Reading the edits on a nanobody against a B box-type domain

The target is a B box-type domain-containing protein from Thermodesulfobacteriota.

Target sequence, numbered straight along the chain: MEKEKRKKKKLAPGICDFCGEESPLCYICTHCEFTICQRCFIEHQKLFTRTGVTWVCPNCLNWETL

Starting nanobody, also numbered straight along the chain: QVQLVESGGGSAQPGGSLRLSCAVSGSISSINAFGWFRQAPGKQRELVARINSKTGRTNYADSVKGRFTISRDNGWNTVYLQSNSLKPEDSAVYYCNVLIFYIEYDSEEQYWGQGTQVTVSS

This is the structural model for those sequences.
């Protein structure tokens, strides 16, 4: 069925390129490694999100899946 | 609100080097990141390098890692791209770019220079 798609979750520890703070849970661009912590991503969804399942990396302008 | 002027482009032979410069003026304190993109004829503009103004973190395209270095001159508000071990595949128009976040409006803007041609002979 559809149970295994969750293993590819991309949240990882990093330093947020938006706020500059360390976070245990960040989205990381697969093209250029732009890193945004989950808190900043949620607080600024309009800045990043383009659809319900995609975002655009502001560093490289490539589309990413959530 | 920011102005970008590129220089340092030109011709090189394979294995050669060029140093690109970008003079940045205007609202410099608001800049989140400085970058270099490039575009070859018939291709999409692609990231070459970024440097985050807050953290100093750098990011590079896989195709240039180990060969290109992005840096800033603190005293002159100039962003550089040191391009070593040049290949014909590096031939493109190179654009200086800055990223600004407008937190109050949940928006961002990209500012672009006019571009400087880099040509590596085959």
């Amino acid at each position: 069925m559809e149970k295994e798609k969750r293993k590819k979750k991309k949240l990882a520890p990093g330093i947020c390129d938006f706020c500059g703070e360390e976070s245990p849970l960040c989205y990381i661009c697969t093209h250029c490694e732009f890193t945004i912590c989950q808190r900043c991503f949620i607080e600024h969804q309009k800045l990043f999100t383009r659809t319900g399942v995609t975002w655009v990396c502001p560093n490289c302008l490539n589309w990413e899946t959530l | 609100q920011v102005q970008l002027v590129e220089s340092g482009g030109g011709s090189a032979q394979p294995g050669g080097s060029l140093r690109l410069s970008c003079a940045v003026s205007g609202s410099i304190s608001s800049i989140n990141a400085f970058g270099w993109f490039r575009q070859a004829p018939g291709k999409q503009r692609e990231l070459v390098a970024r440097i985050n103004s807050k953290t100093g973190r750098t990011n590079y395209a896989d195709s240039v890692k180990g060969r290109f270095t992005i840096s800033r001159d603190n005293g002159w508000n100039t962003v550089y791209l040191q391009s070593n071990s040049l290949k014909p595949e590096d031939s493109a128009v190179y654009y200086c770019n800055v990223l600004i976040f407008y937190i109050e409006y949940d928006s961002e803007e990209q500012y672009w220079g006019q571009g400087t041609q880099v040509t590596v002979s085959s």

Every structure and outcome here is computed: a structure prediction model's interface score, not a laboratory assay, decides how each edit is judged.

Problem: The starting nanobody is the first parent. Take arginine in place of Ser53 in CDR2, with lysine in place of Glu108 and histidine in place of Gln110, both in CDR3. Ser53 has no steady contact with the target. Glu108 packs against the target's Leu47, while Gln110 hydrogen-bonds to the backbone of its Pro58 and packs on its Leu61. What happens to the modelled interaction?

Solution: It gets stronger, and all three edits carry forward into a new parent. Lys108 now hydrogen-bonds to the target's Thr49 and to the backbone of its Leu47, and also packs on Leu47 and Pro58. His110 keeps the contacts of Gln110, and Arg53 finds no steady partner. Lysine's long, polar-tipped chain probably helps, but the edits arrive together and none can be credited alone.

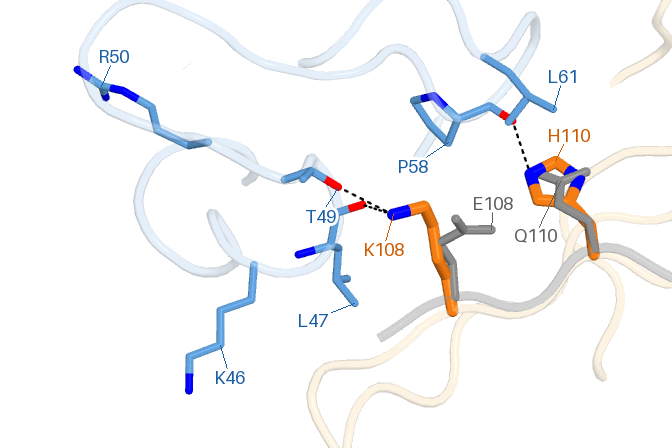
Lysine in place of Glu108 and histidine in place of Gln110, old side chains gray and new ones orange, near the target's Lys46, Leu47, Thr49, Arg50, Pro58 and Leu61 in blue. The close-ups each come from a single predicted structure, whose polar contacts are dashed; a bond that most other predictions lack is treated as absent in the text.

Problem: Next come serine in place of Arg50 and proline in place of Asn52, both in CDR2, and phenylalanine in place of Ile103 in CDR3. In the parent, Arg50 hydrogen-bonds to the target's Asn59 and to the backbone of its Pro58 and Asn59. Asn52 hydrogen-bonds to the backbone of the target's Asp17, and Ile103 packs on its Phe18. Is this set an improvement?

Solution: No, predicted affinity decreases, and the parent stays. Ser50 retains only the hydrogen bond to the target's Asn59. Pro52 packs on the target's Asp17 and Phe34 without the old hydrogen bond, and Phe103 still rests on Phe18. A likely reason is the loss of polar side chains that had been hydrogen-bonding to the target's backbone.

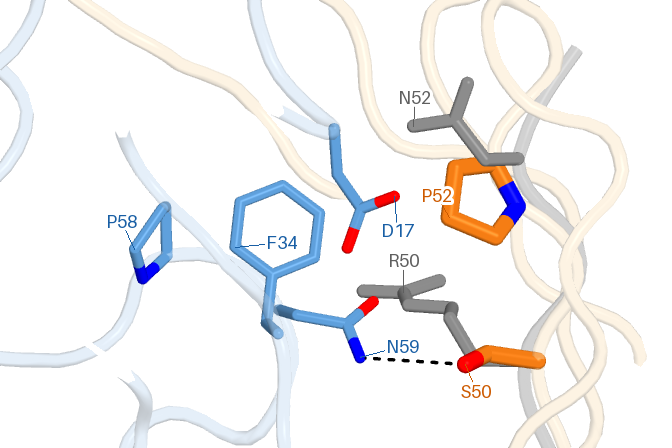
Serine in place of Arg50 and proline in place of Asn52, near the target's Asp17, Phe34, Pro58 and Asn59.

Problem: This step puts leucine in place of Phe101 and tryptophan in place of Asp106, both in CDR3. Phe101 packs on the target's Phe18, Leu47, Phe48 and Pro58, and Asp106 lies against its Lys46. Can the binder absorb both?

Solution: The pair is computed to be highly unfavorable, and the parent stays. The model no longer places the binder with confidence, so there are no new contacts to read. Leucine is greasy but lacks an aromatic ring, which may matter beside the target's phenylalanines; the tryptophan may be equally to blame.

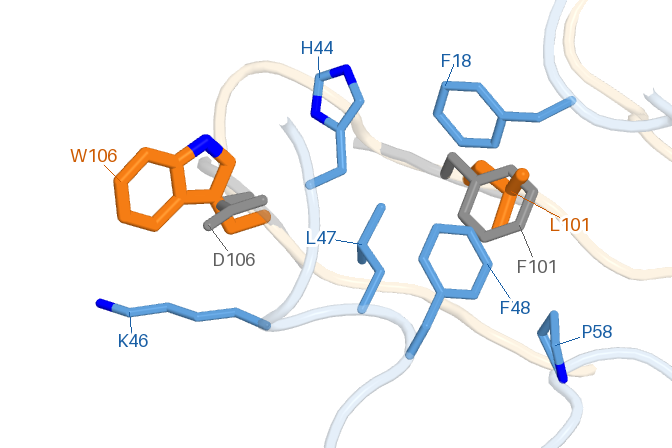
Leucine in place of Phe101 and tryptophan in place of Asp106, near the target's Phe18, His44, Lys46, Leu47, Phe48 and Pro58.

Problem: Consider tryptophan in place of Arg57 in CDR2, together with tyrosine in place of Phe101. Arg57 forms a salt bridge with the target's Asp17, hydrogen-bonds to its Thr35 and to the backbone of its Glu33, and packs on its Ile15. Phe101 still covers Phe18, Leu47, Phe48 and Pro58. Which way does predicted affinity move?

Solution: Sharply down, so the parent is unchanged. The modelled pose is too uncertain to yield contacts. Tryptophan carries no positive charge to pair with Asp17, which probably contributes to the loss.

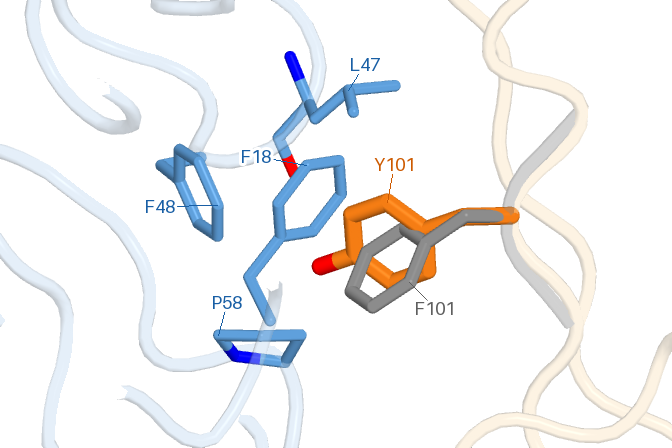
Tyrosine in place of Phe101, laid onto the earlier design's pose, near the target's Phe18, Leu47, Phe48 and Pro58.

Problem: Tyrosine in place of Phe101 appears again, now beside methionine in place of Lys108. That lysine hydrogen-bonds to the target's Thr49 and the backbone of its Leu47, and packs on Leu47 and Pro58. Does the pair help or hurt?

Solution: Neither: predicted affinity is essentially unchanged, and the parent is kept. Tyr101 still packs on the target's Phe18 and Leu47 but leaves Phe48 and Pro58. Met108 loses both hydrogen bonds while packing on Phe18, Leu47 and Pro58. Perhaps methionine's greasy contacts offset the polar ones it gives up.

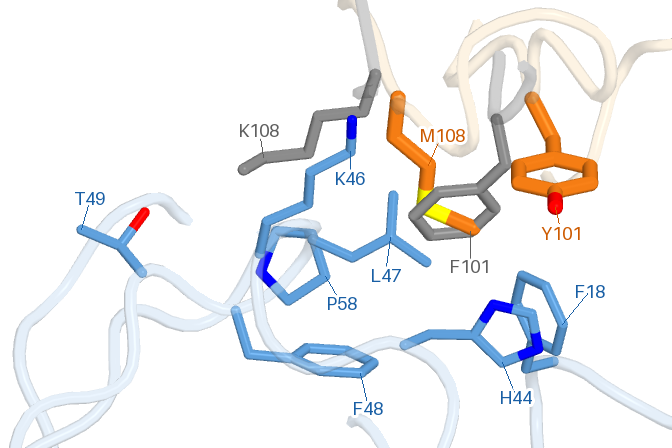
Methionine in place of Lys108 and tyrosine in place of Phe101, near the target's Phe18, His44, Lys46, Leu47, Phe48, Thr49 and Pro58.

Problem: Three edits arrive at once: arginine in place of Lys54 in CDR2, isoleucine in place of Phe101 and glutamate in place of His110. Lys54 hydrogen-bonds to the backbone of the target's Phe18. Phe101 has its usual greasy neighbors, and His110 hydrogen-bonds to the backbone of Pro58 and packs on Leu61. What does the model make of them?

Solution: The modelled interaction gets much weaker, leaving the parent in place. No trustworthy arrangement emerges, so the new side chains cannot be assigned partners. Isoleucine's lack of an aromatic ring is one plausible cause, though the blame cannot be divided among the three.

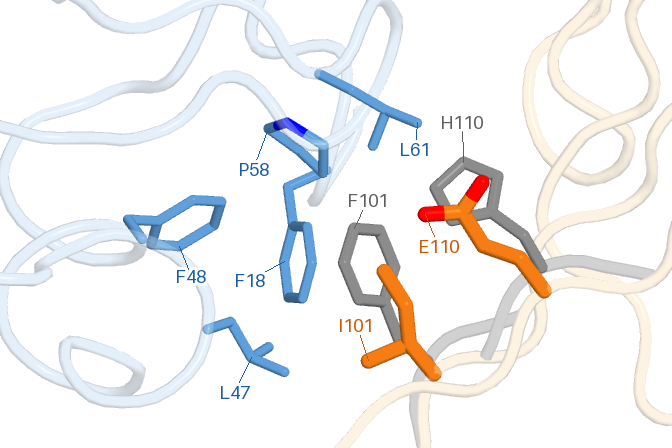
Isoleucine in place of Phe101 and glutamate in place of His110, near the target's Phe18, Leu47, Phe48, Pro58 and Leu61.

Problem: Try serine in place of Asn52 with leucine in place of Phe101. Asn52 packs on the target's Asp17 and hydrogen-bonds to its backbone; Phe101 packs on Phe18, Leu47, Phe48 and Pro58. Is the smaller pair tolerated?

Solution: Predicted affinity is far lower, and the parent stands. Once more the model cannot settle the complex. Both replacements are smaller than the originals, so lost contact area is a reasonable guess, with neither edit isolated.

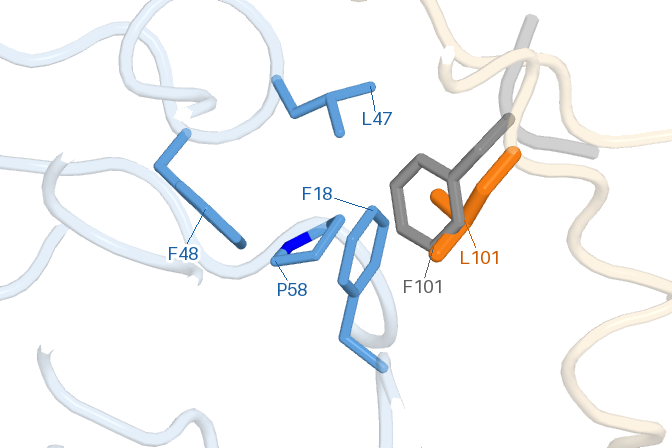
Leucine in place of Phe101, near the target's Phe18, Leu47, Phe48 and Pro58.

Problem: Now leucine takes the place of Thr55 in CDR2, and methionine that of Phe101. Thr55 packs on the target's Gly20, and Phe101 spans the same four target residues as before. Does added grease at one site make up for a changed side chain at the other?

Solution: It does not; the pair is computed to be unfavorable, though not drastically so, and the parent remains. Leu55 packs on the target's Asp17 and Gly20. Met101 holds on to Phe18 and Pro58 but loses Leu47 and Phe48, and that reduced greasy contact probably costs something.

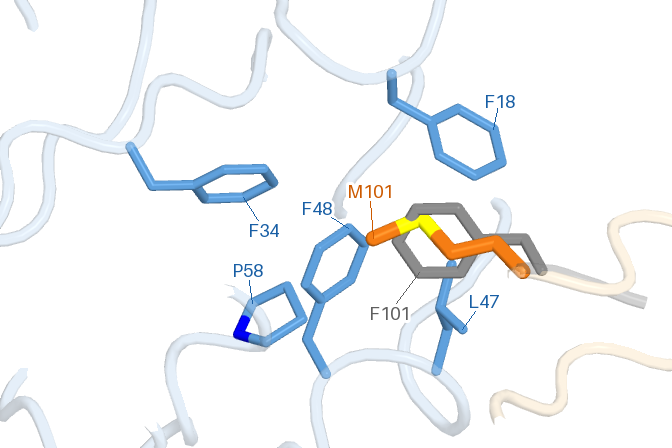
Methionine in place of Phe101, near the target's Phe18, Phe34, Leu47, Phe48 and Pro58.

Problem: This step pairs isoleucine in place of Phe101 with glycine in place of Lys108. The parent's Lys108 reaches Leu47, Thr49 and Pro58 on the target, next to the greasy group held by Phe101. What follows?

Solution: A large drop in predicted affinity; the parent is retained. The modelled complex loses its definition, and no contacts can be read. Glycine has no side chain to replace lysine's contacts, a likely part of the problem alongside the loss of the aromatic ring.

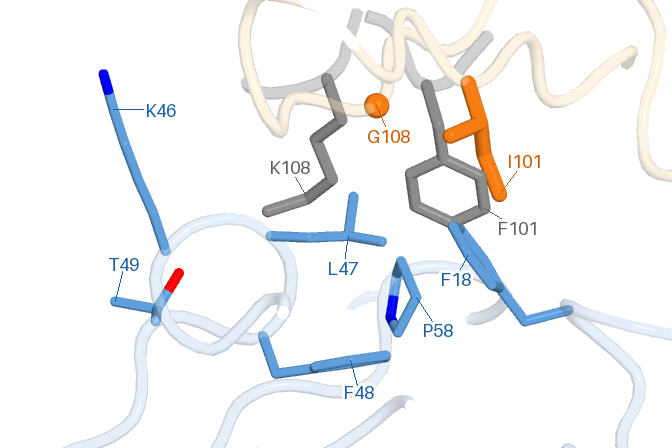
Isoleucine in place of Phe101 and glycine in place of Lys108, near the target's Phe18, Lys46, Leu47, Phe48, Thr49 and Pro58.

Problem: Phe101 is left alone here. The edits are valine in place of Asn52, aspartate in place of Thr55, and phenylalanine in place of Leu99 in CDR3. Asn52 hydrogen-bonds to the backbone of the target's Asp17, Thr55 touches its Gly20, and Leu99 packs on its Pro58. Does the trio pay off?

Solution: The modelled interaction becomes much weaker, so the parent carries on. Again the predicted pose is unreliable. Valine's side chain cannot form the hydrogen bond that asparagine makes, which may explain part of the loss; the effect of Phe99 remains unknown.

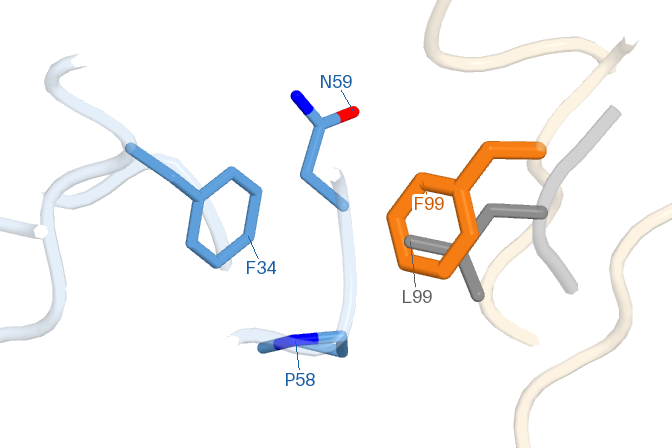
Phenylalanine in place of Leu99, near the target's Phe34, Pro58 and Asn59.

Problem: Tyrosine in place of Phe101 returns, this time with glutamate in place of Asp106. Phe101 packs on the target's Phe18, Leu47, Phe48 and Pro58; Asp106 packs on its Lys46. How does the pair fare?

Solution: Predicted affinity increases, and both edits join the parent. Tyr101 keeps Phe18, Leu47 and Pro58 but not Phe48, while Glu106 still packs on Lys46. Several hydrogen bonds elsewhere disappear, so the contacts do not account for the gain. Glutamate does at least keep a negative charge near a lysine.

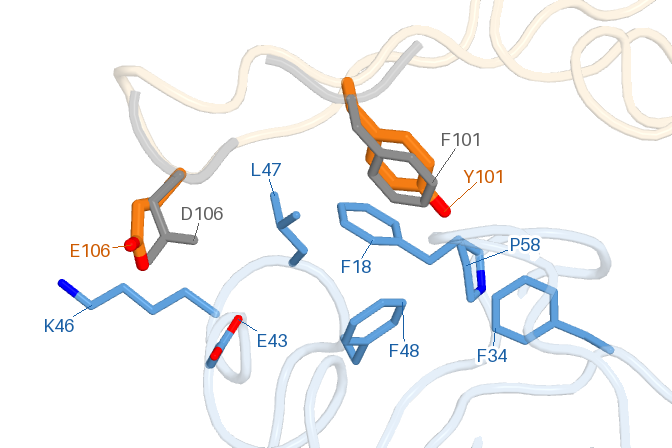
Tyrosine in place of Phe101 and glutamate in place of Asp106, near the target's Phe18, Phe34, Glu43, Lys46, Leu47, Phe48 and Pro58.

Problem: From this new parent, take serine in place of Asn59 in CDR2 and glycine in place of Tyr101. The binder's Asn59 hydrogen-bonds to the target's own Asn59 and to the backbone of its Cys32. Tyr101 packs on Phe18, Leu47 and Pro58. Can the interface spare them?

Solution: Apparently not: predicted affinity falls steeply, and the parent stays. Ser59 has only slight contact with the target's Cys32 and Asn59, and Gly101 only grazes Phe18 and His44. Removing the large aromatic side chain probably matters, though the serine edit comes with it.

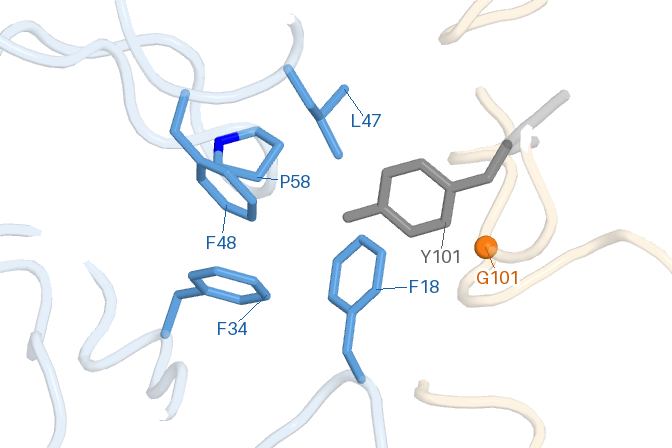
Glycine in place of Tyr101, near the target's Phe18, Phe34, Leu47, Phe48 and Pro58.

Problem: Three edits follow: tyrosine in place of Asn32 in CDR1, tyrosine in place of Thr55 and isoleucine in place of Arg57. Asn32 and Thr55 lie lightly against the target's Asp17 and Gly20, respectively, while Arg57 forms a salt bridge with Asp17. Do two aromatic rings compensate for the lost charge?

Solution: They are not predicted to. The set is computed to be strongly unfavorable, and the parent holds. No dependable pose survives. Isoleucine cannot form a salt bridge with Asp17, the simplest partial explanation, although the bulky tyrosines could also interfere.

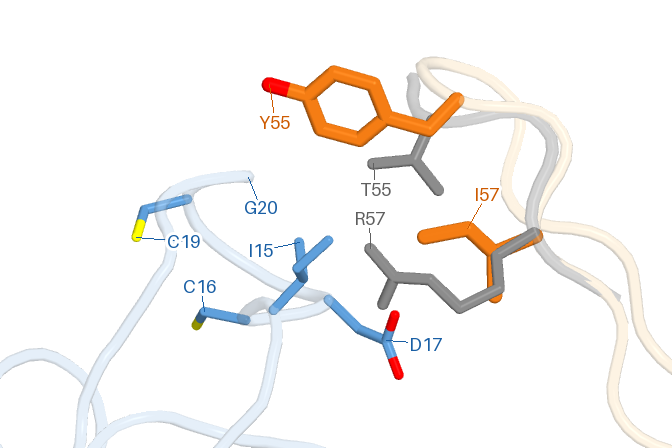
Isoleucine in place of Arg57 and tyrosine in place of Thr55, laid onto the earlier design's pose, near the target's Ile15, Cys16, Asp17, Cys19 and Gly20.

Problem: Glycine goes in place of Arg50, and phenylalanine in place of Tyr101. Arg50 hydrogen-bonds to the backbone of the target's Pro58 and Asn59, and Tyr101 packs on Phe18, Leu47 and Pro58. Is the exchange worthwhile?

Solution: Yes, predicted affinity is higher, and both edits enter a new parent. Gly50 has no steady contact, but Phe101 packs on Phe18, Phe34, Leu47, Phe48 and Pro58. The broader greasy contact may outweigh the lost arginine bonds, though the two edits are not separated.

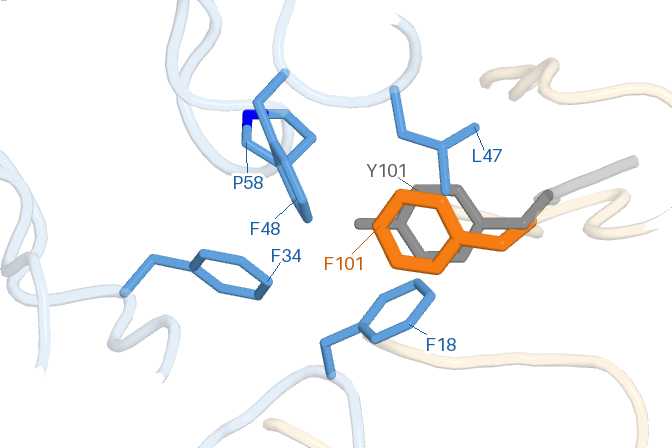
Phenylalanine in place of Tyr101, near the target's Phe18, Phe34, Leu47, Phe48 and Pro58.

Problem: Two CDR3 neighbors change: histidine in place of Glu106 and valine in place of Ser107. Glu106 now hydrogen-bonds to the target's His44, and Ser107 has only slight contact with Leu47. What is the result?

Solution: Predicted affinity drops by a large margin, and the parent is kept. The model gives no clear placement. Histidine gives up glutamate's negative charge close to the target's Lys46, a plausible cause that the valine edit leaves unproven.

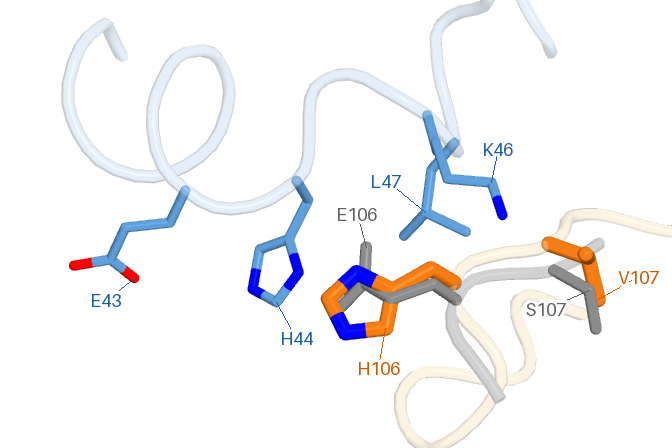
Histidine in place of Glu106 and valine in place of Ser107, laid onto the earlier design's pose, near the target's Glu43, His44, Lys46 and Leu47.

Problem: Suppose isoleucine stands in place of Phe101 and aspartate in place of Glu106. Phe101 packs on five target residues, Phe18, Phe34, Leu47, Phe48 and Pro58; Glu106 hydrogen-bonds to His44. Does keeping the negative charge protect the design?

Solution: Not in the model: the interaction gets much weaker, and the parent stays. Asp106 keeps the hydrogen bond to His44 and packs on it too, yet Ile101 packs only on Phe18. The loss of greasy contact at position 101 is therefore the likelier cause.

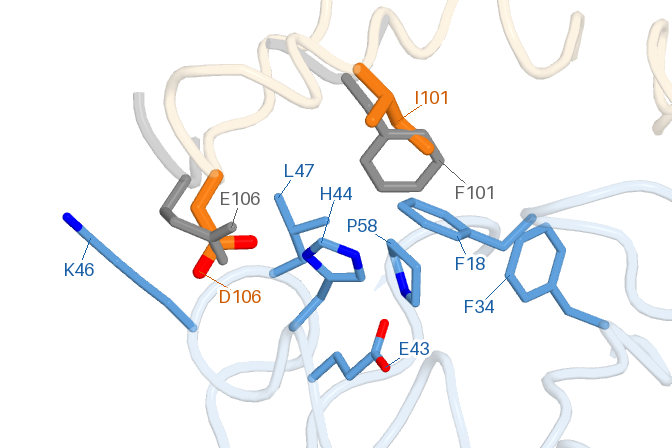
Isoleucine in place of Phe101 and aspartate in place of Glu106, near the target's Phe18, Phe34, Glu43, His44, Lys46, Leu47 and Pro58.

Problem: Glutamate is placed twice, in place of Lys54 and in place of Phe101. Lys54 lies loosely near the target's Asp17, Phe18, Cys19 and Gly20, whereas Phe101 sits among its greasy residues. How does the model respond?

Solution: With a severe loss of predicted affinity, so the parent is untouched. No confident arrangement remains. A charged side chain is a poor match for the greasy residues around position 101, and this probably weighs heavily, though Glu54 may add to it.

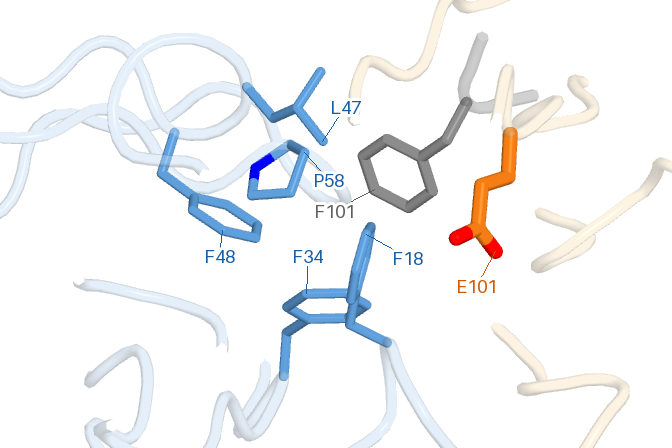
Glutamate in place of Phe101, laid onto the earlier design's pose, near the target's Phe18, Phe34, Leu47, Phe48 and Pro58.

Problem: Finally, consider aspartate in place of Asn59 and tyrosine in place of Ser107. The binder's Asn59 packs on the target's Cys32, and Ser107 has slight contact with Leu47. Is there anything to gain?

Solution: The modelled interaction gets weaker, though not severely, and the parent stays. Asp59 still packs on Cys32 and gains a hydrogen bond to the target's Asn59, while Tyr107 adds little. Arg57 loses its hydrogen bond to Thr35, but the contacts do not clearly explain the result.

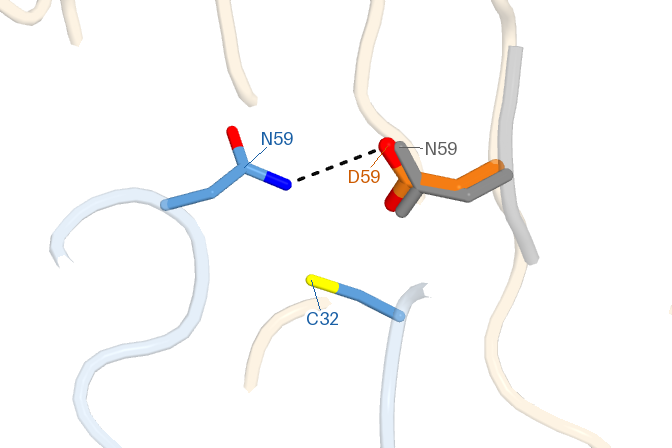
Aspartate in place of Asn59, near the target's Cys32 and Asn59.

The best design is thus the parent that gained Gly50 and Phe101. It differs from the starting nanobody by Gly50, Arg53, Glu106, Lys108 and His110, with position 101 back to its original phenylalanine. Its predicted affinity is far higher than the start's.

Final nanobody: QVQLVESGGGSAQPGGSLRLSCAVSGSISSINAFGWFRQAPGKQRELVAGINRKTGRTNYADSVKGRFTISRDNGWNTVYLQSNSLKPEDSAVYYCNVLIFYIEYESKEHYWGQGTQVTVSS

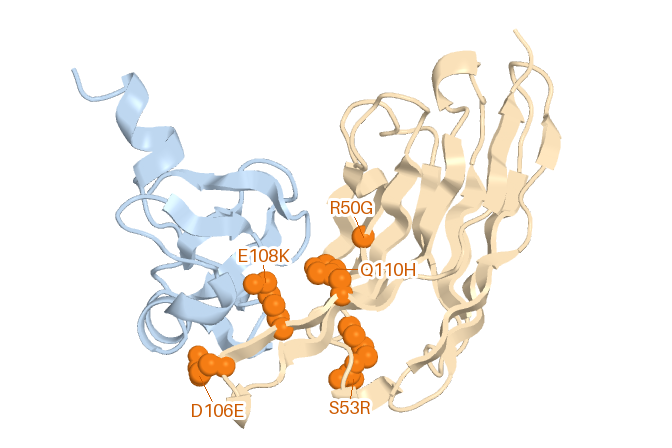
The whole final complex, with the target pale blue, the binder pale orange, and the side chains that differ from the start as orange spheres.

What does this target want from a binder? The predictions favor a large aromatic side chain at position 101, set against the target's Phe18, Phe34, Leu47, Phe48 and Pro58. Phenylalanine serves best in the final design, and tyrosine is workable in some combinations. Every set with leucine, isoleucine, methionine, glycine or glutamate there scores worse, though always alongside another edit. Around that center, Leu99 and Ile103 supply smaller greasy contacts.

At the other end, the predictions favor keeping Arg57, whose positive charge pairs with the target's Asp17, and Asn52, which hydrogen-bonds to that residue's backbone. Position 106 appears to want a negative charge near His44 and Lys46, with glutamate in the best design. Position 108 suits a long side chain: lysine does well, methionine looks tolerable, and glycine appears in a poor set. His110 is worth keeping, and so is Asn59. Position 50 can apparently do without its arginine when Phe101 is in place.

The things to avoid are charge or lost bulk at 101, greasy replacements for Arg57 or Asn52, and bulky or charged side chains at Thr55. Because edits always came in groups, these remain leanings of the model, best tested one at a time.